Side-chain changes in an antibody Fv against a plasmid stabilization system protein

The starting design was an antibody Fv modelled against a plasmid stabilization system protein from Pseudomonadota, where it lay across helices, strands and loops near the target's amino terminus. All structures and binding outcomes described here were computed rather than measured. Residues are numbered sequentially along each chain, without an antibody numbering scheme.

Target: MAIALTTQITEQTLNIIQSFKAERIPLSEAEDFVSNLLEKAIVDIEANPLQYPIDQTALLLGVRLHRWLDPTGKYICLFRYLPATDEVILDIFANTKQDWLSLLYLVQISRP

Starting design: VH: QVQLQQSGPRLVRPSQTLSLTCAISGDSVTNWKAAWSWIRQSPSRGLEWLGRTIWRGKPGNDYAVSVKSRITVNPDTSRNQFTLQLNSVTPEDTALYYCARFGLSQQERSFGYWGQGTLVTVSS VL: QSALTQPASVSGSPGQSITISCTGTSSDVGYGDYVSWYQQHPDKAPKVLLYDVSKRPSGVSSRFSGSKSGNTASLTISGLQAEDQADYHCSSRTTNKTYVFGGGTKLTVL

Here is the predicted structure of the unmutated complex.
Amino acid sequence: MAIALTTQITEQTLNIIQSFKAERIPLSEAEDFVSNLLEKAIVDIEANPLQYPIDQTALLLGVRLHRWLDPTGKYICLFRYLPATDEVILDIFANTKQDWLSLLYLVQISRP
Amino acid sequence: QVQLQQSGPRLVRPSQTLSLTCAISGDSVTNWKAAWSWIRQSPSRGLEWLGRTIWRGKPGNDYAVSVKSRITVNPDTSRNQFTLQLNSVTPEDTALYYCARFGLSQQERSFGYWGQGTLVTVSS
Amino acid sequence: QSALTQPASVSGSPGQSITISCTGTSSDVGYGDYVSWYQQHPDKAPKVLLYDVSKRPSGVSSRFSGSKSGNTASLTISGLQAEDQADYHCSSRTTNKTYVFGGGTKLTVL
């Protein structure tokens, strides 16, 4: 089973989702939603990272990331799998209708 | 502020089980972004990583090969703590035992928080 | 059998720079960039100085820097100060999802 890591960009993108939710529901419920989204992504991705396809939009922009889709189909996680260490880096969370192109730019410039 | 407070006996007889507890404040043993670890230190071997537990709705554990047959690390979610059990101890297990938090994020991928240490002597 | 080899001791004078080496194998130090360094004063728990070879946590002086080449990582302390006198430990992740430590280096500030 792989081990998932977050980054500062991961957390920033989850905060964006939380902020949009908090415009329509109480903050505590928005926080719970984001926590559950992260936890579900971690469980699914750690079990078998390679079952998730490479996102073609990111690939066309020169960024090779796997794509996880939540059960509702409304949210994605873009992540890297590091087979040498069996680690996953959860780069971005986003709503599928969100313009996440600028988030990919942040991932490229913040890569260690 | 994360703090780790250790407790447990300081003297254990050979063949018995060494049991230590690490209480957590400022974080949760169920934090999915942390690994809760045990590390020991002796003059002859220096620092030695023993094992860890990672919370994923249930415990996920990894242990050092040298102790894998004798070690158990358990989270206690109701008391926000985790324990070390090391079975069938010998004098070679005499050491200063630490609990430590390892961050599961790229900005804190290290043992950033340590307990105060518990010197455990194994002798007859 | 320490998994990682460090010199037993090093020394330097105030204001000088010193380097402590940490040598492992392709299964640990040479395996990715997962080397960390810890400072330990007498009767205290270790404190992280560097992780991922060269990254400093918040609050750690820029006098501490790190590098790695092949199976050897290095900690450099510039502008030595009396309070730098301590034990220094390297650690690395292994290919088996475990962690290993070096034997430790005692730094004496003359």

On the target's helices, heavy-chain Trp32 rested against Glu39, Ile42 and Val43, while heavy-chain Lys33 and Arg56 formed salt bridges with target Glu11 and Glu46, respectively. Heavy-chain Leu104 and Gln106 made backbone hydrogen bonds with target Thr6. Heavy-chain Arg109 and light-chain Tyr31, Tyr34, Arg93 and Lys97 gathered around the target's acidic stretch from Ala84 to Glu87.

(1) Heavy-chain Arg56Trp was predicted to be very harmful relative to the starting design. The arginine, in CDR-H2, had lain against target Ile42 and paired with Glu46. Tryptophan offers a broad nonpolar surface but no positive charge, so the missing salt bridge was a plausible cause. The variant could not be placed reliably on the target.

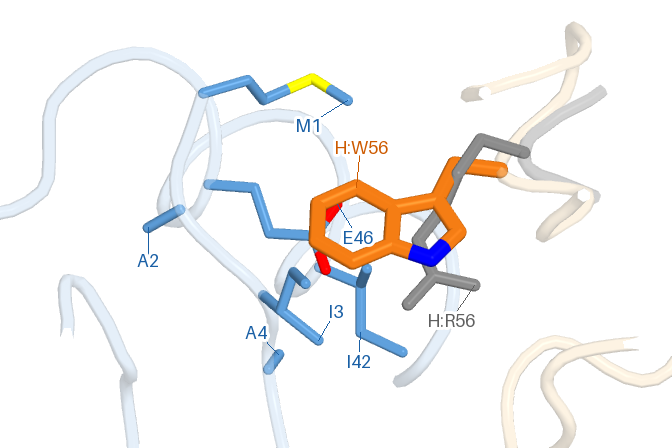
Heavy-chain Arg56Trp is overlaid on the earlier pose near target Ile42 and Glu46, with the old side chain gray, the new one orange and target residues blue. The close-ups each come from a single predicted structure, whose polar contacts are dashed; the text counts only contacts that most of the models share.

(2) Heavy-chain Lys33Gly brought a large predicted loss against the starting design. This CDR-H1 lysine had touched target Thr6 as well as pairing with Glu11. Glycine has no side chain to do either job and may also have loosened the loop, although no dependable model of the complex emerged.

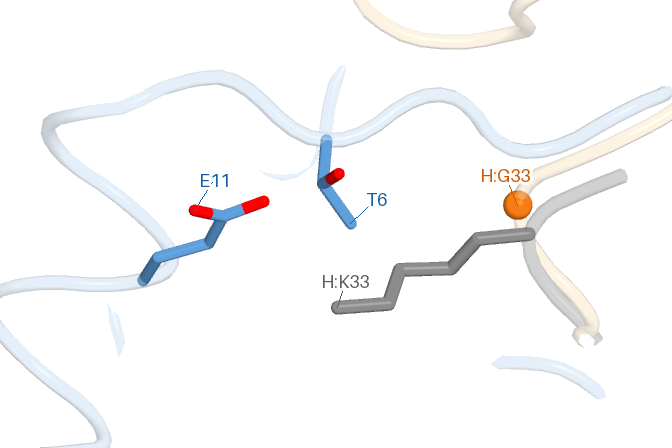
Heavy-chain Lys33Gly is shown beside target Thr6 and Glu11.

(3) Together, heavy-chain Arg56His and light-chain Tyr34His were predicted to do great harm, and the starting design was kept. The tyrosine, in CDR-L1, had hydrogen-bonded to target Thr85 and Glu87. Histidine is shorter than either original residue and usually neutral, so it may have served neither those partners nor target Glu46. The variant's position was uncertain, and this comparison could not divide the blame.

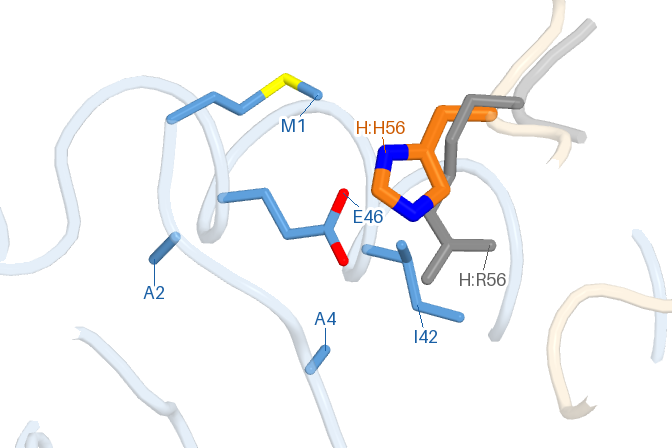
Heavy-chain Arg56His is superimposed on the earlier pose near target Ala4, Ile42 and Glu46.

(4) Heavy-chain Arg56Gln also gave a large predicted loss from the start. Glutamine can donate hydrogen bonds, but it lacks the reach and charge that arginine brought to target Glu46. No trustworthy arrangement was found, suggesting that polarity alone was insufficient here.

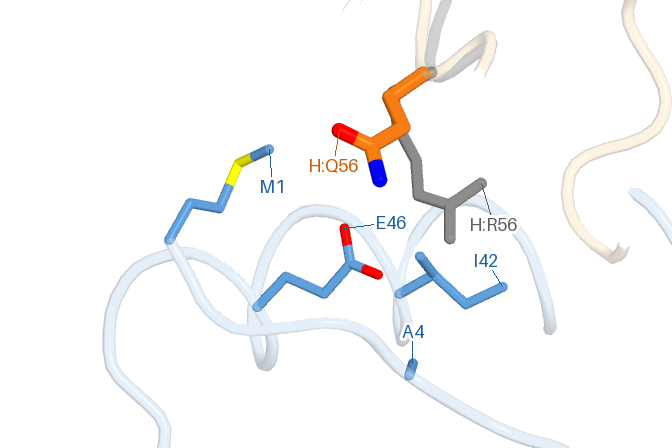
Heavy-chain Arg56Gln is laid onto the earlier pose beside target Ile42 and Glu46.

(5) Heavy-chain Lys33Arg was predicted to be very helpful, and this variant became the best design so far. Arginine kept the salt bridge to target Glu11 and now lay against that residue instead of Thr6. Its broad guanidinium group may have met the carboxylate more favorably than lysine's amine. The gain came even though light-chain Tyr34 lost its hydrogen bond to target Thr85 and light-chain Arg93 no longer packed against that threonine.

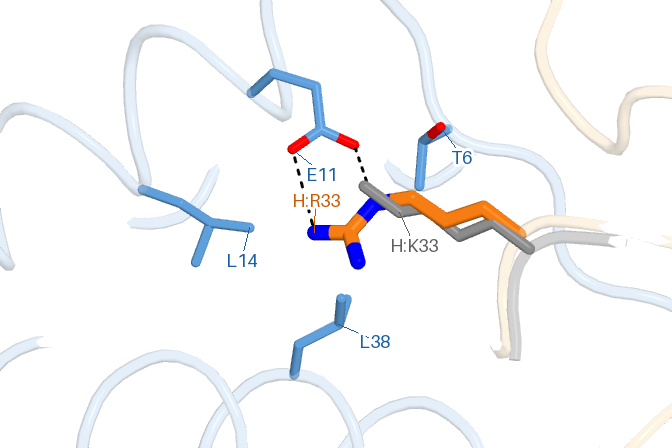
Heavy-chain Lys33Arg appears among target Thr6, Glu11, Leu14 and Leu38.

(6) Adding heavy-chain Leu104Phe and Gln107Thr to that design produced a predicted loss, so neither CDR-H3 change was kept. Phenylalanine preserved leucine's contacts with target Leu5 and Thr6 and also reached Ile3. Threonine still touched target Gln8 but lacked glutamine's hydrogen bond to its backbone, perhaps being too short. That bond may have mattered, but light-chain contacts also shifted, and the pairing left the cause unsettled.

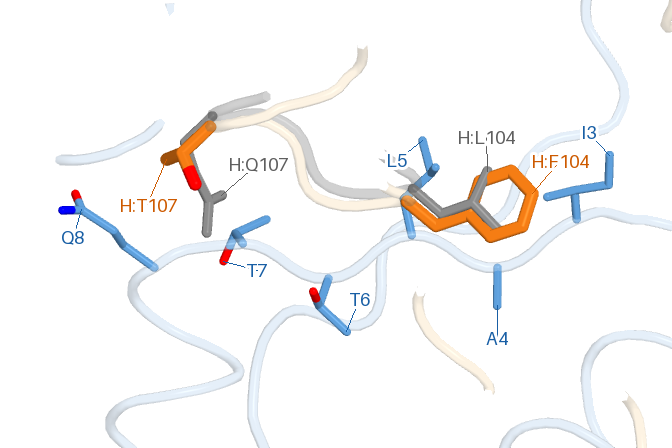
Heavy-chain Leu104Phe and Gln107Thr are shown along target Ile3 to Gln8.

(7) A large predicted loss followed from heavy-chain Arg33Asn. Short, neutral asparagine probably could not replace arginine's packing and charge pairing with target Glu11, though the modelled complex was too uncertain to show its contacts. Arginine stayed.

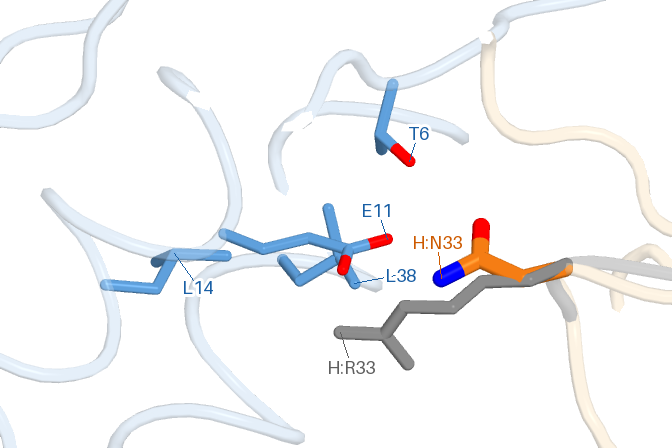
Heavy-chain Arg33Asn is drawn with target Thr6, Glu11, Leu14 and Leu38.

(8) Heavy-chain Arg33Leu was predicted to be harmful and was set aside. Leucine gave up the salt bridge and leaned on target Thr6, while heavy-chain Gln107 gained a hydrogen bond to target Glu11. These contacts may have cushioned the loss. Lysine had trailed arginine by more despite being charged, so shape and packing seemed to matter here alongside charge.

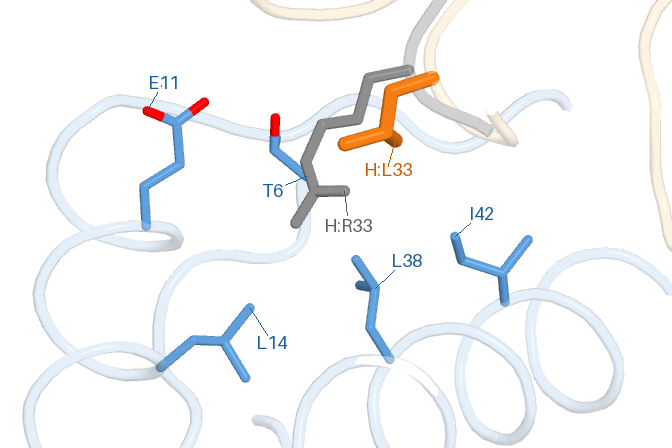
Heavy-chain Arg33Leu is shown near target Thr6, Glu11, Leu38 and Ile42.

(9) The combination of heavy-chain Leu104Tyr and light-chain Lys97Tyr gave a large predicted loss against the best design so far. The leucine had rested on target Leu5, and the CDR-L3 lysine had paired with target Asp86 and hydrogen-bonded to the backbone of Met1. Extra bulk at the first site or lost charge at the second could have been responsible. Neither change was tested alone, and the variant had no reliable placement.

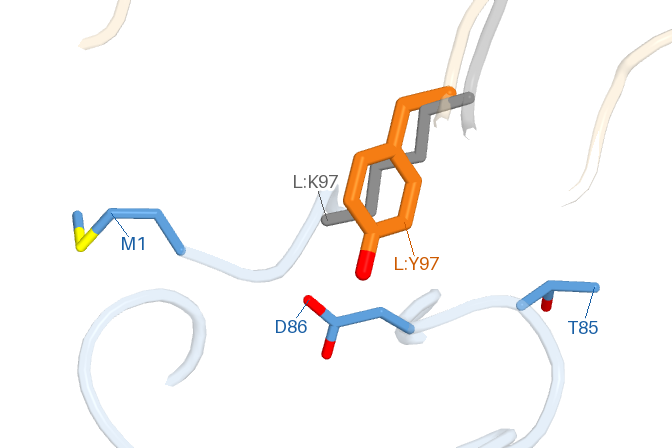
Light-chain Lys97Tyr is overlaid on the earlier pose near target Met1, Thr85 and Asp86.

(10) Heavy-chain Arg56His, now made alone, was predicted to be very harmful and was discarded. Histidine presumably lacked the length and steady charge needed at target Glu46, and the complex was again poorly defined. This change might therefore have sufficed for the loss in variant 3, leaving the effect of light-chain Tyr34His unknown.

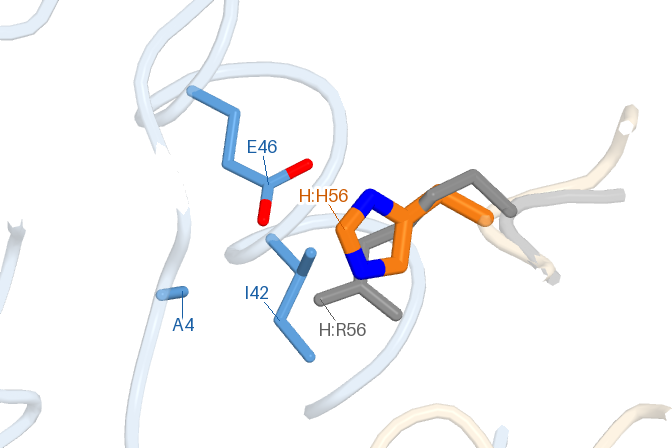
Heavy-chain Arg56His is laid onto the earlier pose with target Ala4, Ile42 and Glu46.

(11) Heavy-chain Gly60Arg yielded a predicted gain and joined Lys33Arg in the best design so far. The CDR-H2 glycine had made no lasting contact with the target. Arginine reached target Met1, hydrogen-bonded to the backbones of Met1 and Ala2, and formed its own salt bridge with Glu46. Light-chain Tyr34 also settled against target Glu87. A long, positive side chain apparently suited this gap, where backbone groups and an acid lay within reach.

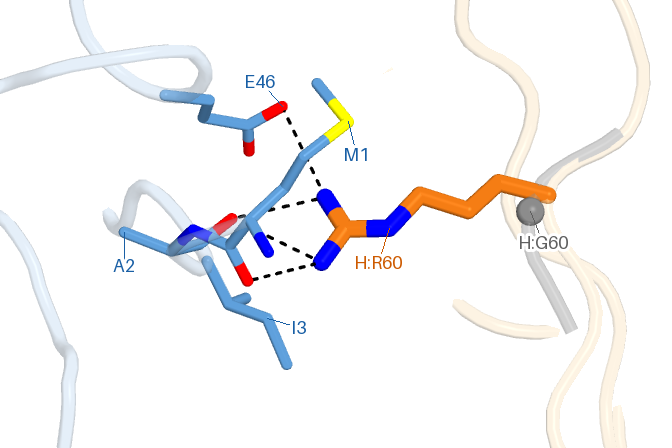
Heavy-chain Gly60Arg appears beside target Met1, Ala2, Ile3 and Glu46.

(12) Heavy-chain Arg52Lys was predicted to be harmful and was not carried forward. This CDR-H2 arginine had only grazed target Ile3, and lysine made no consistent contact. Heavy-chain Arg60, however, lost its hydrogen bond to the backbone of target Met1. Since charge was conserved, the shape of heavy-chain Arg52 may have helped to position nearby side chains.

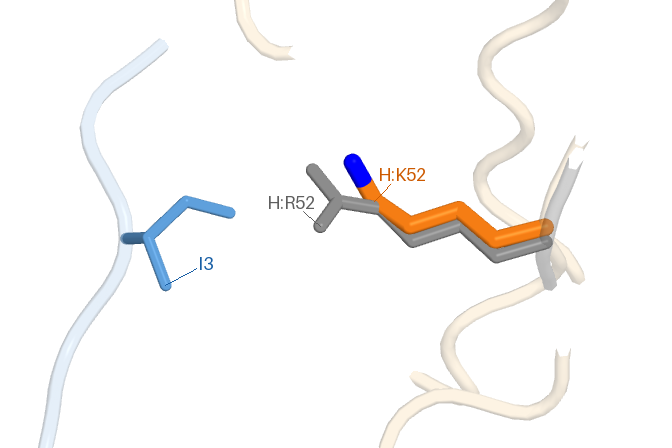
Heavy-chain Arg52Lys is shown next to target Ile3.

(13) With heavy-chain Arg56Phe, the predicted loss was large, and the best design so far stood. Phenylalanine might cover target Ile42 but cannot pair with Glu46, and no convincing fit was obtained. Evidently heavy-chain Arg60, which had engaged the same glutamate, did not make Arg56 dispensable.

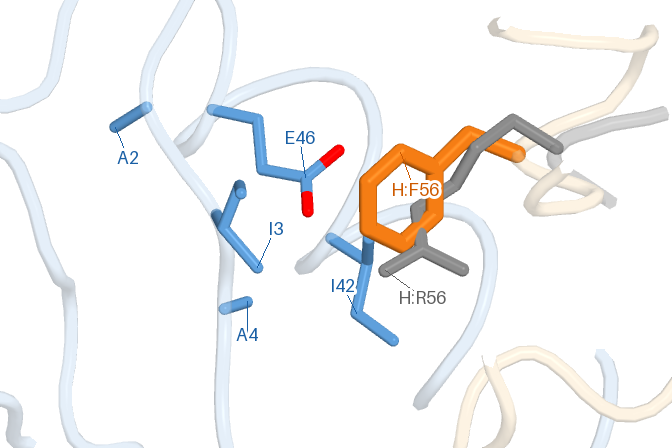
Heavy-chain Arg56Phe is superimposed on the earlier pose near target Ile3, Ile42 and Glu46.

(14) Heavy-chain Trp32Val and Gln106Val were jointly predicted to be helpful, and both were kept. Val32 retained contact with target Glu39 and Ile42 while trading Val43 for Leu38. Val106 kept its backbone hydrogen bonding with target Thr6 and its contact with Thr7, exchanging Ile89 for Leu5. Heavy-chain Arg33 and Arg56 newly touched target Leu38 and Val43, respectively, and light-chain Lys97 reached target Ile3. The compact valines may have allowed a closer fit to these nonpolar surfaces, but neither could be credited alone.

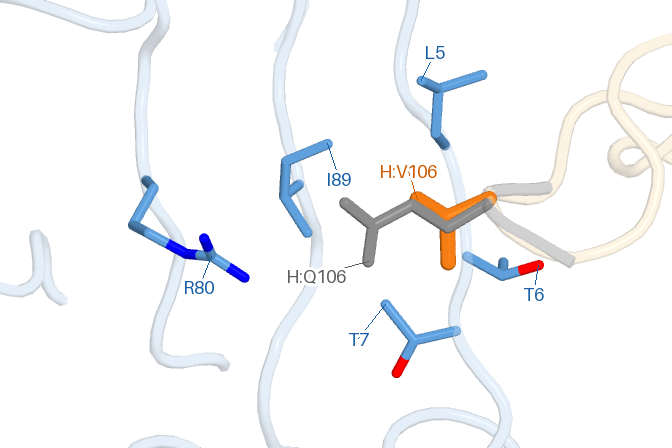
Heavy-chain Gln106Val is drawn with target Leu5, Thr6, Thr7 and Ile89.

(15) Heavy-chain Leu104Phe on its own was predicted to be harmless but no improvement, so leucine remained. The ring kept the contacts with target Leu5 and Thr6 and added Ile3. Meanwhile, light-chain Lys97 lost touch with that isoleucine, and heavy-chain Arg60 lost its hydrogen bonds to target Met1 and Ala2, possibly cancelling any benefit. This pointed toward heavy-chain Gln107Thr as the liability in variant 6, although the surrounding design had since changed.

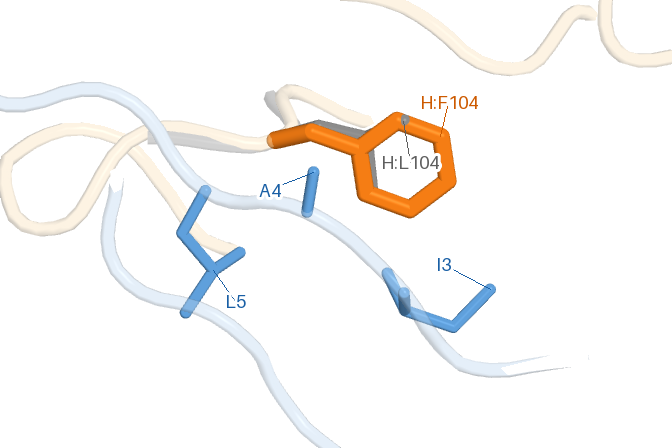
Heavy-chain Leu104Phe is shown beside target Ile3, Ala4 and Leu5.

The best design overall was variant 14, carrying heavy-chain Trp32Val, Lys33Arg, Gly60Arg and Gln106Val with an unchanged light chain. Its predicted gain over the start was large, and its interface was modelled with confidence.

Final design: VH: QVQLQQSGPRLVRPSQTLSLTCAISGDSVTNVRAAWSWIRQSPSRGLEWLGRTIWRGKPRNDYAVSVKSRITVNPDTSRNQFTLQLNSVTPEDTALYYCARFGLSVQERSFGYWGQGTLVTVSS VL: QSALTQPASVSGSPGQSITISCTGTSSDVGYGDYVSWYQQHPDKAPKVLLYDVSKRPSGVSSRFSGSKSGNTASLTISGLQAEDQADYHCSSRTTNKTYVFGGGTKLTVL

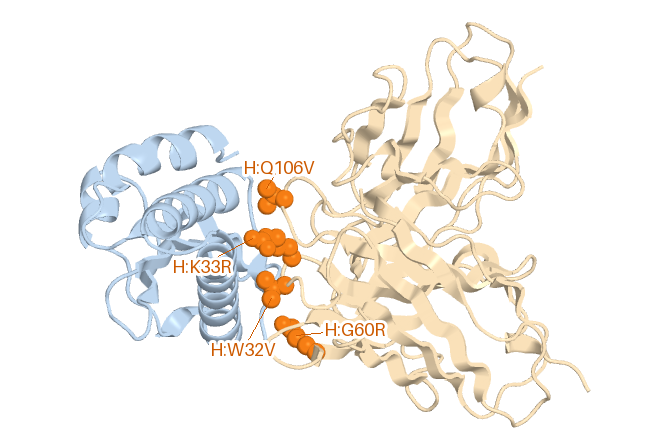
The final complex is shown with the target pale blue, the binder pale orange and the side chains that differ from the start as orange spheres.

Against this target, the predictions favored long, positive side chains facing its acids: heavy-chain Arg33 at target Glu11, and heavy-chain Arg56 and Arg60 at target Glu46. Heavy-chain Arg109 and light-chain Arg93 paired with target Glu87, and light-chain Lys97 with target Asp86, beside hydrogen bonds from light-chain Tyr31 and Tyr34, though none of these was varied alone. Valines at heavy-chain 32 and 106 were favored as a pair against the target's nonpolar patches, while heavy-chain 104 accepted leucine or phenylalanine with its backbone bond to target Thr6 intact. The predictions argued most strongly against aromatic or neutral replacements for heavy-chain Arg56 and small residues at heavy-chain 33. They also disfavored treating lysine as an equivalent of arginine at heavy-chain 33 or 52.